The target was the glutamine amidotransferase type-1 domain of GMP synthase [glutamine-hydrolyzing] from Thermotoga maritima.

Target sequence: MVLVVDYGSQYSRLITRRIRENEVYSEVVFPDDKVDLSKVDAVILSGGPRSVYEEDAPKLPEWFQEYKGPVLAICYGMQLIVKELGGEVRRGRGEYGRTLVELSRDPIFEGIPEKVHVWMSHGDEVVRLPEGFHPIAVSETGVIAAATDGKRFWLLQFHPEVHHTEYGDRMISNFLFNVCKLEKN

Starting minibinder: SAATEGLTPEERAEVERVVRQLRRGGLAAISRRFAYRVLAGDLIALGVTDDPERIQRIVDELWASQ

Co-folded model of the target and the binder:
């Protein structure tokens, strides 16, 4: 199954819906829920309203350090992974709404034009990627819109699950089938 | 290199870090415009420089060193 960790995004249920539209089984959990990792083929970290530097900001699940499979991290989830792995997140000017991004070649962007409009909703931004990561999308204002280590983590600052993101459904199917190599039910 | 002359040691280290990051992703996978946006975004966000001509020269040297 694909496990969606809900960090309080208004879009968390859309993530599950997009996965199910690809005929893949998914479940939603909160960060503090116990999980049987033997059933988990991929993990998706949702967005959320918090800043990763707040005292009470939600953290990675306790079981996450034992999980070794692929991860898609969206908005807050991206920033949480960046912070946890030694990168840096900072308050920026913010990007809200329809934003043009340029994409590099990557399995998650297969079959997608080099320039697409995506849905942004963030005030904080990644200013330094962790070691081993490289950018795979950049916004017209120079914000790192996506990054990967090419192995395990795919990080998106924008929301592929919402209607306003061009080819968002293709990005999700590319993660499921090109990155995770999952099969349809 | 000539494009990095006049940078402080800290500024040069940051440019070199971003260049390594771009190379790790493969320069064949990106455009010069992509590289410019990443480098400019990084240097502006950290308050290092916002000089577009200097940033462009760094990007041009990156491609010339292929």
């Amino acid at each position: 199954m694909v496990l969606v960790v809900d960090y309080g995004s208004q879009y968390s249920r859309l993530i599950t819906r997009r996965i199910r539209e690809n005929e893949v089984y998914s479940e939603v959990v909160f960060p503090d829920d116990k999980v049987d990792l033997s059933k988990v083929d991929a993990v998706i970290l949702s967005g959320g309203p918090r800043s990763v530097y707040e005292e009470d900001a939600p953290k990675l699940p306790e079981w996450f350090q034992e999980y070794k499979g692929p991860v898609l991290a969206i908005c807050y989830g991206m920033q949480l992974i960046v912070k946890e792995l030694g990168g840096e997140v900072r308050r920026g000017r913010g990007e809200y709404g329809r934003t043009l991004v340029e994409l590099s070649r990557d399995p998650i962007f297969e079959g997608i034009p080099e320039k697409v409009h995506v849905w942004m909703s963030h005030g904080d931004e990644v200013v330094r990627l962790p070691e081993g990561f490289h950018p795979i999308a950049v916004s017209e204002t120079g914000v790192i819109a996506a990054a990967t280590d090419g192995k395990r983590f795919w990080l998106l600052q924008f929301h592929p699950e919402v209607h306003h993101t061009e080819y968002g459904d293709r990005m999700i199917s590319n993660f499921l089938f090109n990155v995770c190599k999952l099969e349809k039910n | 290199s000539a494009a990095t002359e006049g940078l402080t040691p800290e500024e040069r280290a940051e440019v070199e870090r971003v260049v390594r990051q771009l190379r790790r992703g493969g320069l064949a996978a990106i455009s010069r415009r992509f590289a410019y946006r990443v480098l400019a975004g990084d240097l502006i966000a950290l308050g290092v420089t916002d000089d577009p001509e200097r940033i462009q020269r760094i990007v041009d040297e990156l491609w010339a060193s292929q």

All structures and outcomes here came from computed predictions of the interface, not from measurements.

## Step 1: position 56

The binder mutant carried Q to E at position 56; predicted binding diminished greatly. Q56, in helix 3, had no stable contact with the target, yet the variant could not be placed reliably. The contacts did not explain the loss. The starting design remained the parent, the best so far and the base for the next change.

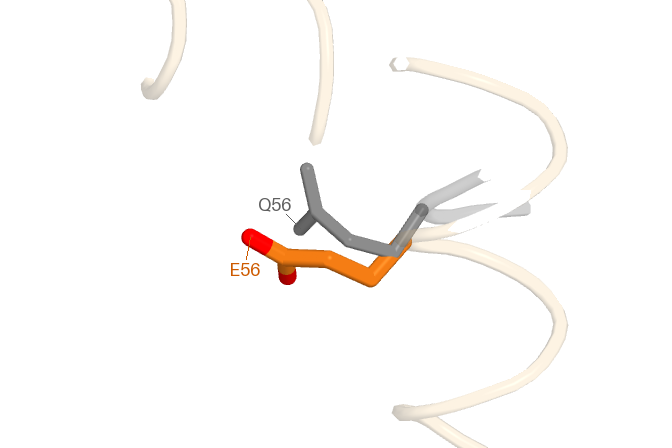
Q to E at position 56, with the old side chain gray and the new one orange; target residues, blue in other close-ups, are too distant to appear. In every panel, a dashed line is a polar contact in that particular model; some don't hold up in repeat predictions, and the text doesn't count them.

## Step 2: positions 19, 21 and 28

Taken together, V to K at position 19, Q to N at position 21 and A to E at position 28 appeared to favor predicted binding. In helix 1, position 19 made no lasting contact either way. Q21 had rested against target L129 and P135, whereas the shorter N21 only grazed target L129, F133, H134 and P135. In the loop, A28's backbone hydrogen bond to target R105 gave way to a faint contact.

Elsewhere, binder R24 gained a hydrogen bond to the backbone of target F133, and binder L46 settled against target V127. A subtle repositioning may have helped, but no single change could be credited. All three were carried forward.

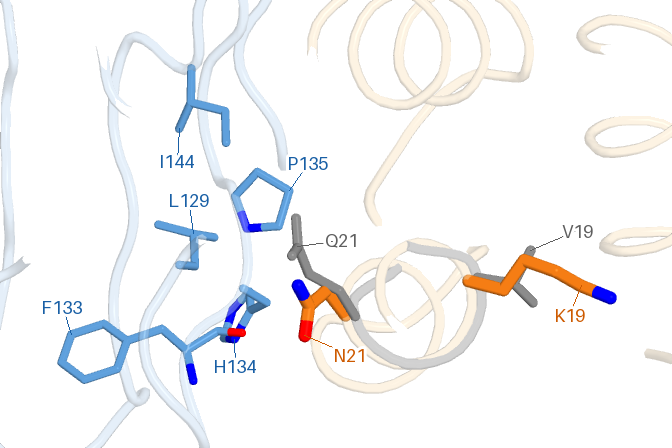
Q to N at position 21 and V to K at position 19, with target L129, F133, H134 and P135.

## Step 3: position 21

N to Q at position 21 was predicted to weaken binding sharply. N21 had only brushed the target around L129 and P135, but restoring one methylene left no dependable binding mode. Since the starting design had accommodated Q21, the preference for asparagine probably depended on the other changes from step 2. N21 stayed.

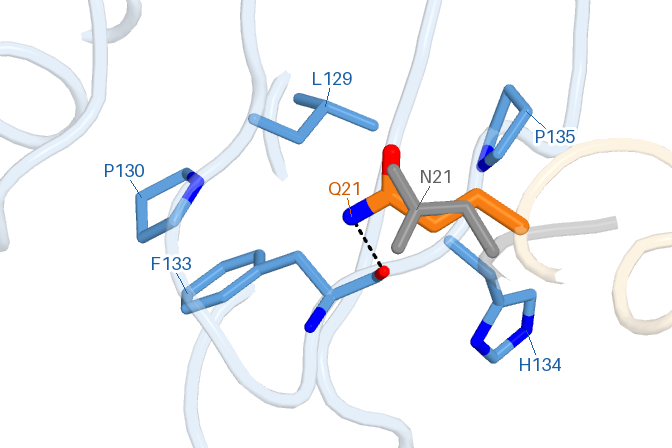
N to Q at position 21, with target L129, P130, F133, H134 and P135.

## Step 4: position 45

A helix 2 change, A to D at position 45 in the binder, greatly weakened modelled binding. A45 had lain against target V127 and hydrogen-bonded through its backbone to target R90. The variant had no convincing placement. A carboxylate may have been costly beside the nonpolar valine, even with an arginine nearby. The parent stood.

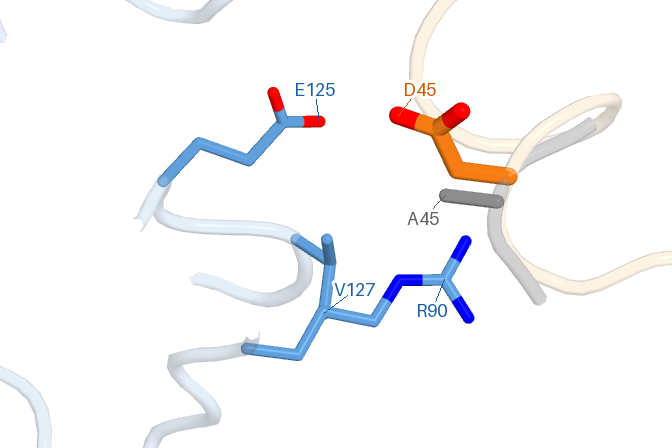
A to D at position 45, with target R90, E125 and V127.

## Step 5: positions 24, 38 and 45

The mutant combined R to F at position 24, V to L at position 38 and A to L at position 45; predicted binding fell steeply. In the parent, R24 bonded to the backbone of target F133, V38 met target P135 and V138, and A45 sat against target V127. No reliable complex emerged. Phenylalanine's lack of a side-chain donor or crowding by either leucine could have been responsible. None was kept.

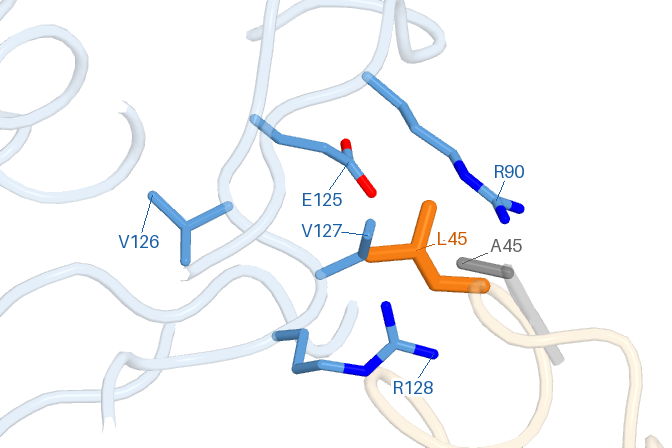
A to L at position 45, overlaid on the parent's pose, with target R90 and E125 through R128.

## Step 6: position 46

Taken on its own, L to N at position 46 appeared to favor computed binding. This helix 2 residue traded nonpolar contact with target V127 for a hydrogen bond to target R90, while binder A45 also lost its packing with that valine. An amide oxygen can accept a hydrogen bond from arginine, which plausibly outweighed the lost packing. The variant became the parent.

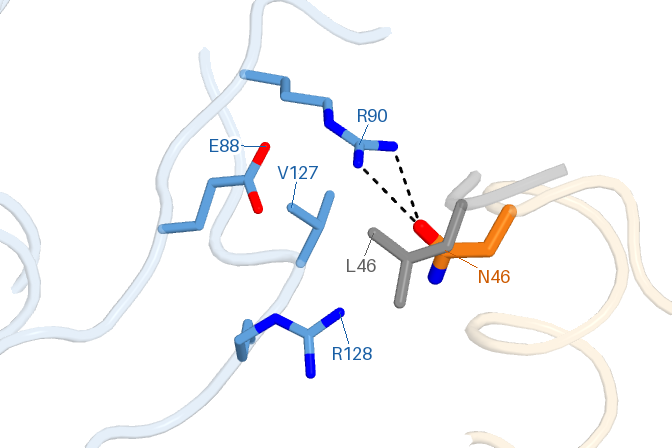
L to N at position 46, with target E88, R90, V127 and R128.

## Step 7: position 42

D to W at position 42 weakened predicted binding severely. D42, in helix 2, had scarcely reached target V127, and the tryptophan variant found no clear position on the target. The rigid indole may have been too large for the gap. The change was dropped.

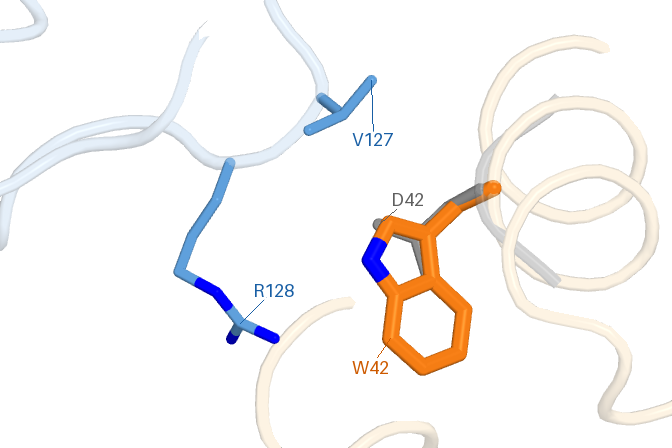
D to W at position 42, overlaid on the parent's pose, with target V127 and R128.

## Step 8: position 17

An aromatic substitution, R to Y at position 17 in the binder, greatly weakened expected binding. R17, in helix 1, had leaned on target R128 despite their shared positive charge. Tyrosine removed that charge pairing, but the binder's placement became uncertain. Arginine's long, flexible side chain may have offered a fit that the ring could not. R17 was retained.

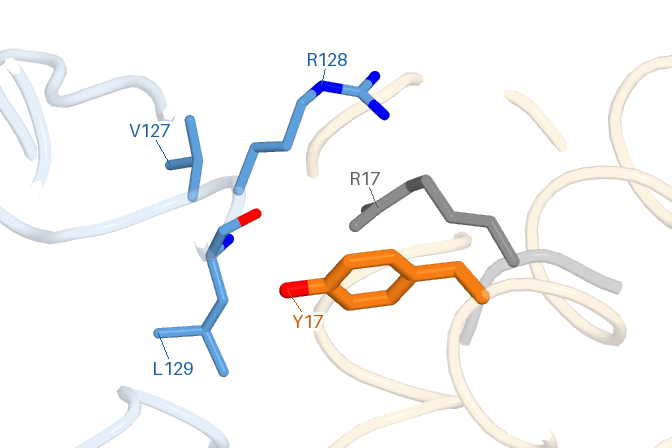
R to Y at position 17, overlaid on the parent's pose, with target V127, R128 and L129.

## Step 9: positions 17, 24 and 41

The mutant carried R to K at position 17, R to W at position 24 and G to A at position 41; modelled binding diminished greatly. Binder R17 had adjoined target R128, and binder G41 had skimmed target G142. Binder R24 had formed a salt bridge with target E131 and a hydrogen bond to the backbone of target F133.

Losing that salt bridge or adding a methyl at position 41 might have hurt, but the variant gave no trustworthy structure and the effects could not be separated. The parent stood.

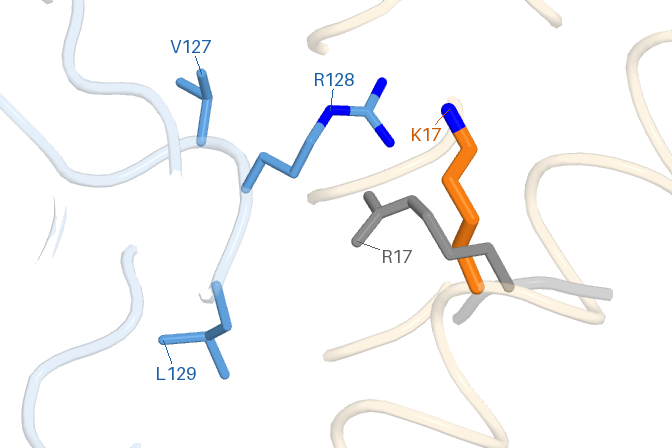
R to K at position 17, overlaid on the parent's pose, with target V127, R128 and L129.

## Step 10: position 30

Taken on its own, I to V at position 30 appeared roughly binding-neutral in the prediction. Both versions of this loop residue rested on target S104, suggesting that isoleucine's extra carbon added little. Binder A45 regained contact with target V127 without evident benefit. I30 stayed.

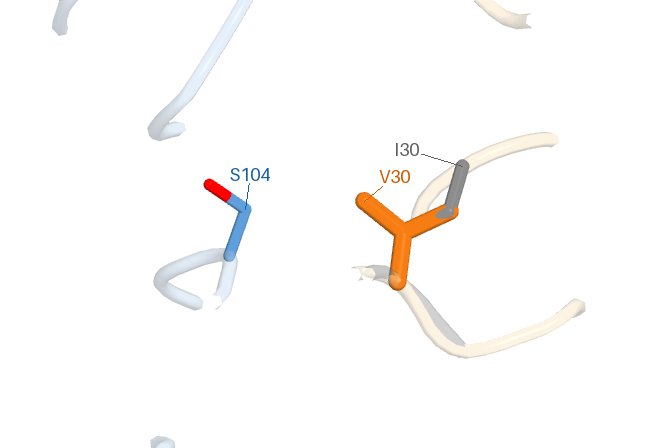
I to V at position 30, with target S104.

## Step 11: position 42

D to Q at position 42 strengthened predicted binding to the target. Where D42 had only grazed target V127, Q42 hydrogen-bonded to the backbone of target V126 and packed against target V127 and I144. Binder A45 also recovered its contact with target V127. Glutamine is longer, neutral and able to donate hydrogen bonds, which likely suited a site mixing backbone groups with nonpolar side chains. Q42 was carried forward.

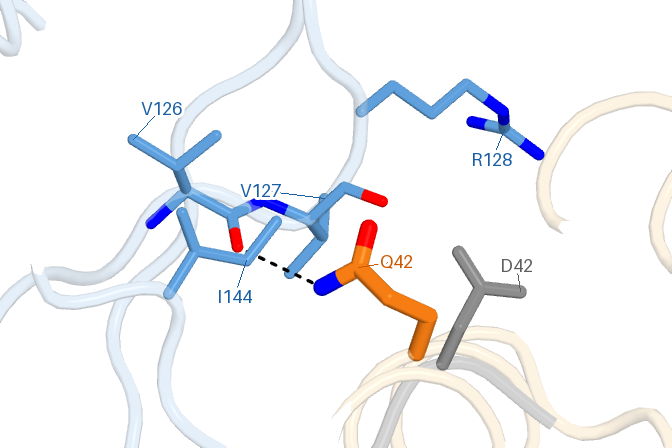
D to Q at position 42, with target V126, V127, R128 and I144.

## Step 12: position 34

A helix 2 change, F to M at position 34 in the binder, weakened computed binding. F34 had spanned two target segments, E102 through S104 and P135 through V138. Methionine kept much of this but lost target L103 and P135. A flat ring seemed to fill the site better than a slender, flexible chain. F34 remained.

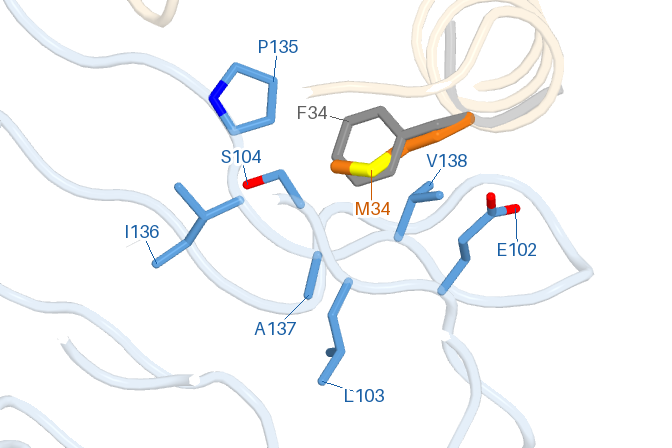
F to M at position 34, with target E102 through S104 and P135 through V138.

## Step 13: positions 25, 41 and 46

The mutant combined G to Y at position 25, G to Q at position 41 and N to E at position 46; predicted binding dropped sharply. Binder G25 and G41 had lightly touched target H134 and G142, respectively. Binder N46 had bonded to target R90 and, by this stage, the backbone of target V127. The variant could not be positioned with confidence. Crowding at either glycine site or loss of the amide donor were possible causes. All three changes were discarded.

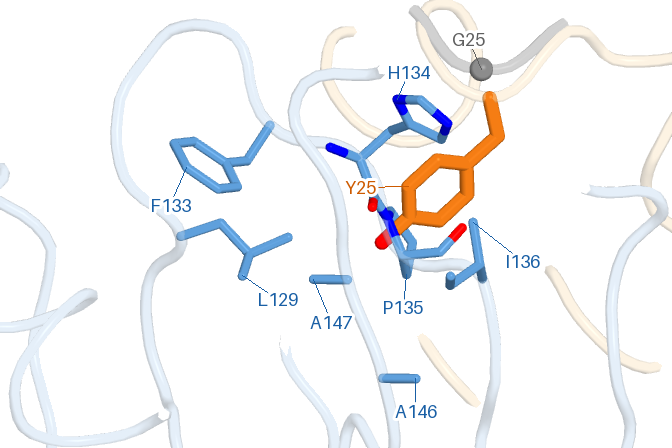
G to Y at position 25, overlaid on the parent's pose, with target L129, F133 through I136, A146 and A147.

## Step 14: positions 31, 38 and 42

Taken together, S to A at position 31, V to L at position 38 and Q to Y at position 42 appeared to disfavor modelled binding strongly. They removed the hydroxyl bonded to target E102, enlarged the side chain against target P135 and V138, and replaced the amide bonded to target V126. No well-defined complex resulted. L38 had also featured in step 5, but was never tested alone. The parent was kept.

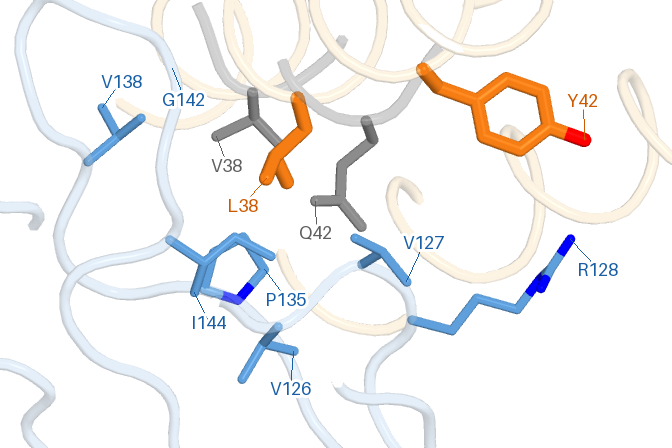
Q to Y at position 42 and V to L at position 38, overlaid on the parent's pose, with target V126, V127, P135, V138 and I144.

## Step 15: positions 33, 34 and 37

R to N at position 33, F to W at position 34 and R to N at position 37 together weakened predicted binding greatly. Binder N33 lost the arginine's salt bridge to target E102, and binder N37 kept target V138 but no longer reached E140. Binder W34 gained a hydrogen bond to the backbone of target E102 but lost target L103. Binder S31's bond to target E102 also disappeared. The lost polar contacts may have mattered, so tryptophan alone could not be blamed. None was adopted.

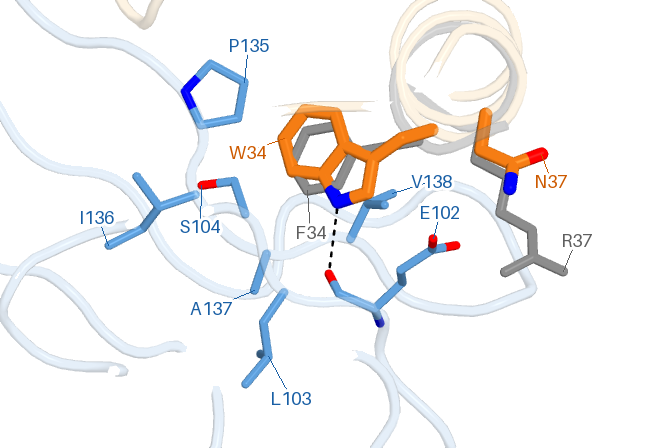
F to W at position 34 and R to N at position 37, with target E102 through S104 and P135 through V138.

## Step 16: position 31

A loop change, S to H at position 31 in the binder, weakened expected binding. Serine had hydrogen-bonded to target E102, whereas histidine bonded to and lay against target E114. The new partner apparently did not compensate for the old one. S31 stayed.

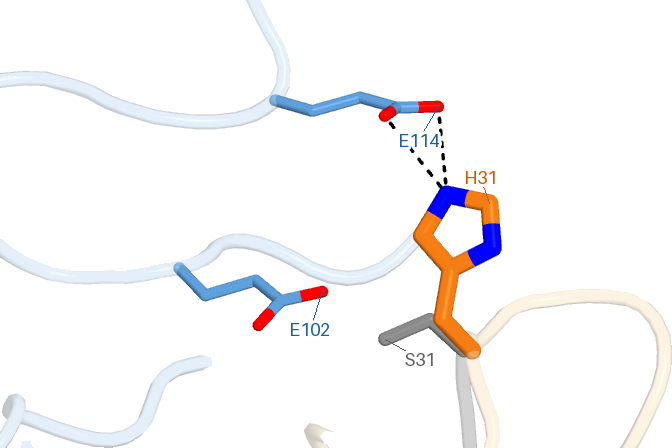
S to H at position 31, with target E102 and E114.

## Step 17: position 24

The mutant carried R to H at position 24; predicted binding was roughly preserved. Histidine gave up the salt bridge to target E131 and the bond to the backbone of target F133. It instead hydrogen-bonded to target H134 and the backbone of G132, and extended its packing to target H134 and D149. Binder N21 took up a bond to the backbone of target F133 and packed against target L129. Gains and losses seemed to cancel, and the parent kept R24.

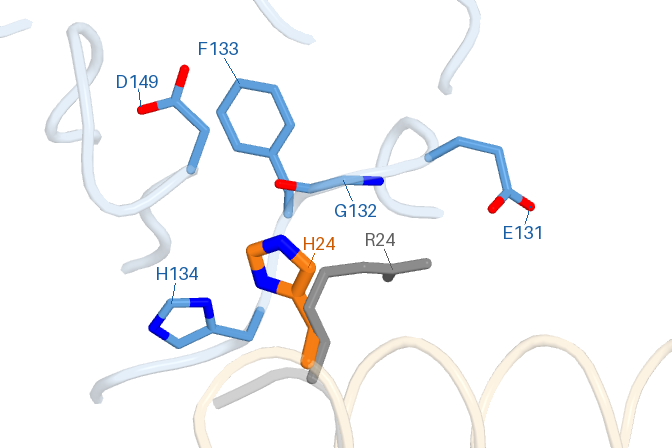
R to H at position 24, with target E131 through H134 and D149.

## The resulting design

The best design came from step 11 and carried K19, N21, E28, Q42 and N46. It was predicted to bind far better than the start, with a confidently modelled interface.

Final sequence: SAATEGLTPEERAEVERVKRNLRRGGLEAISRRFAYRVLAGQLIANGVTDDPERIQRIVDELWASQ

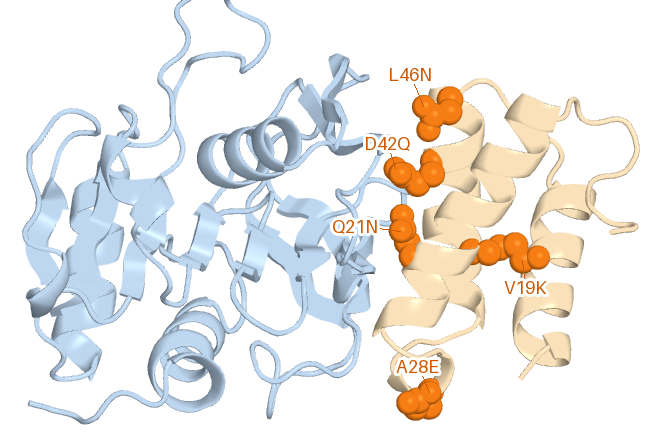
The final complex, with the target pale blue, the binder pale orange and the side chains that differ from the start as orange spheres.

## What the target wanted

The predictions favored a nonpolar center on binder helix 2, with phenylalanine at position 34 spanning target L103 and P135 through V138, and valine beside it at position 38. The clearest single gains came from neutral amides: glutamine at binder position 42 reaching the backbone of target V126, and asparagine at position 46 bonding to target R90.

Around these, the favored binder used S31 and R33 to engage target E102, R37 to cover target V138 and E140, and E14 to pair with target R128, while A29 bonded backbone to backbone with target R105. Binder position 24 accepted arginine or histidine, both hydrogen-bonding to the target's backbone, and position 30 accepted isoleucine or valine. Position 21 preferred asparagine to glutamine once K19 and E28 were present.

The predictions argued against tyrosine at binder position 17, histidine at 31, methionine at 34, tryptophan at 42, aspartate at 45 and, for no evident reason, glutamate at 56. Larger side chains at positions 25, 38 and 41 appeared only in unfavorable combinations, so the case for keeping those sizes was more tentative.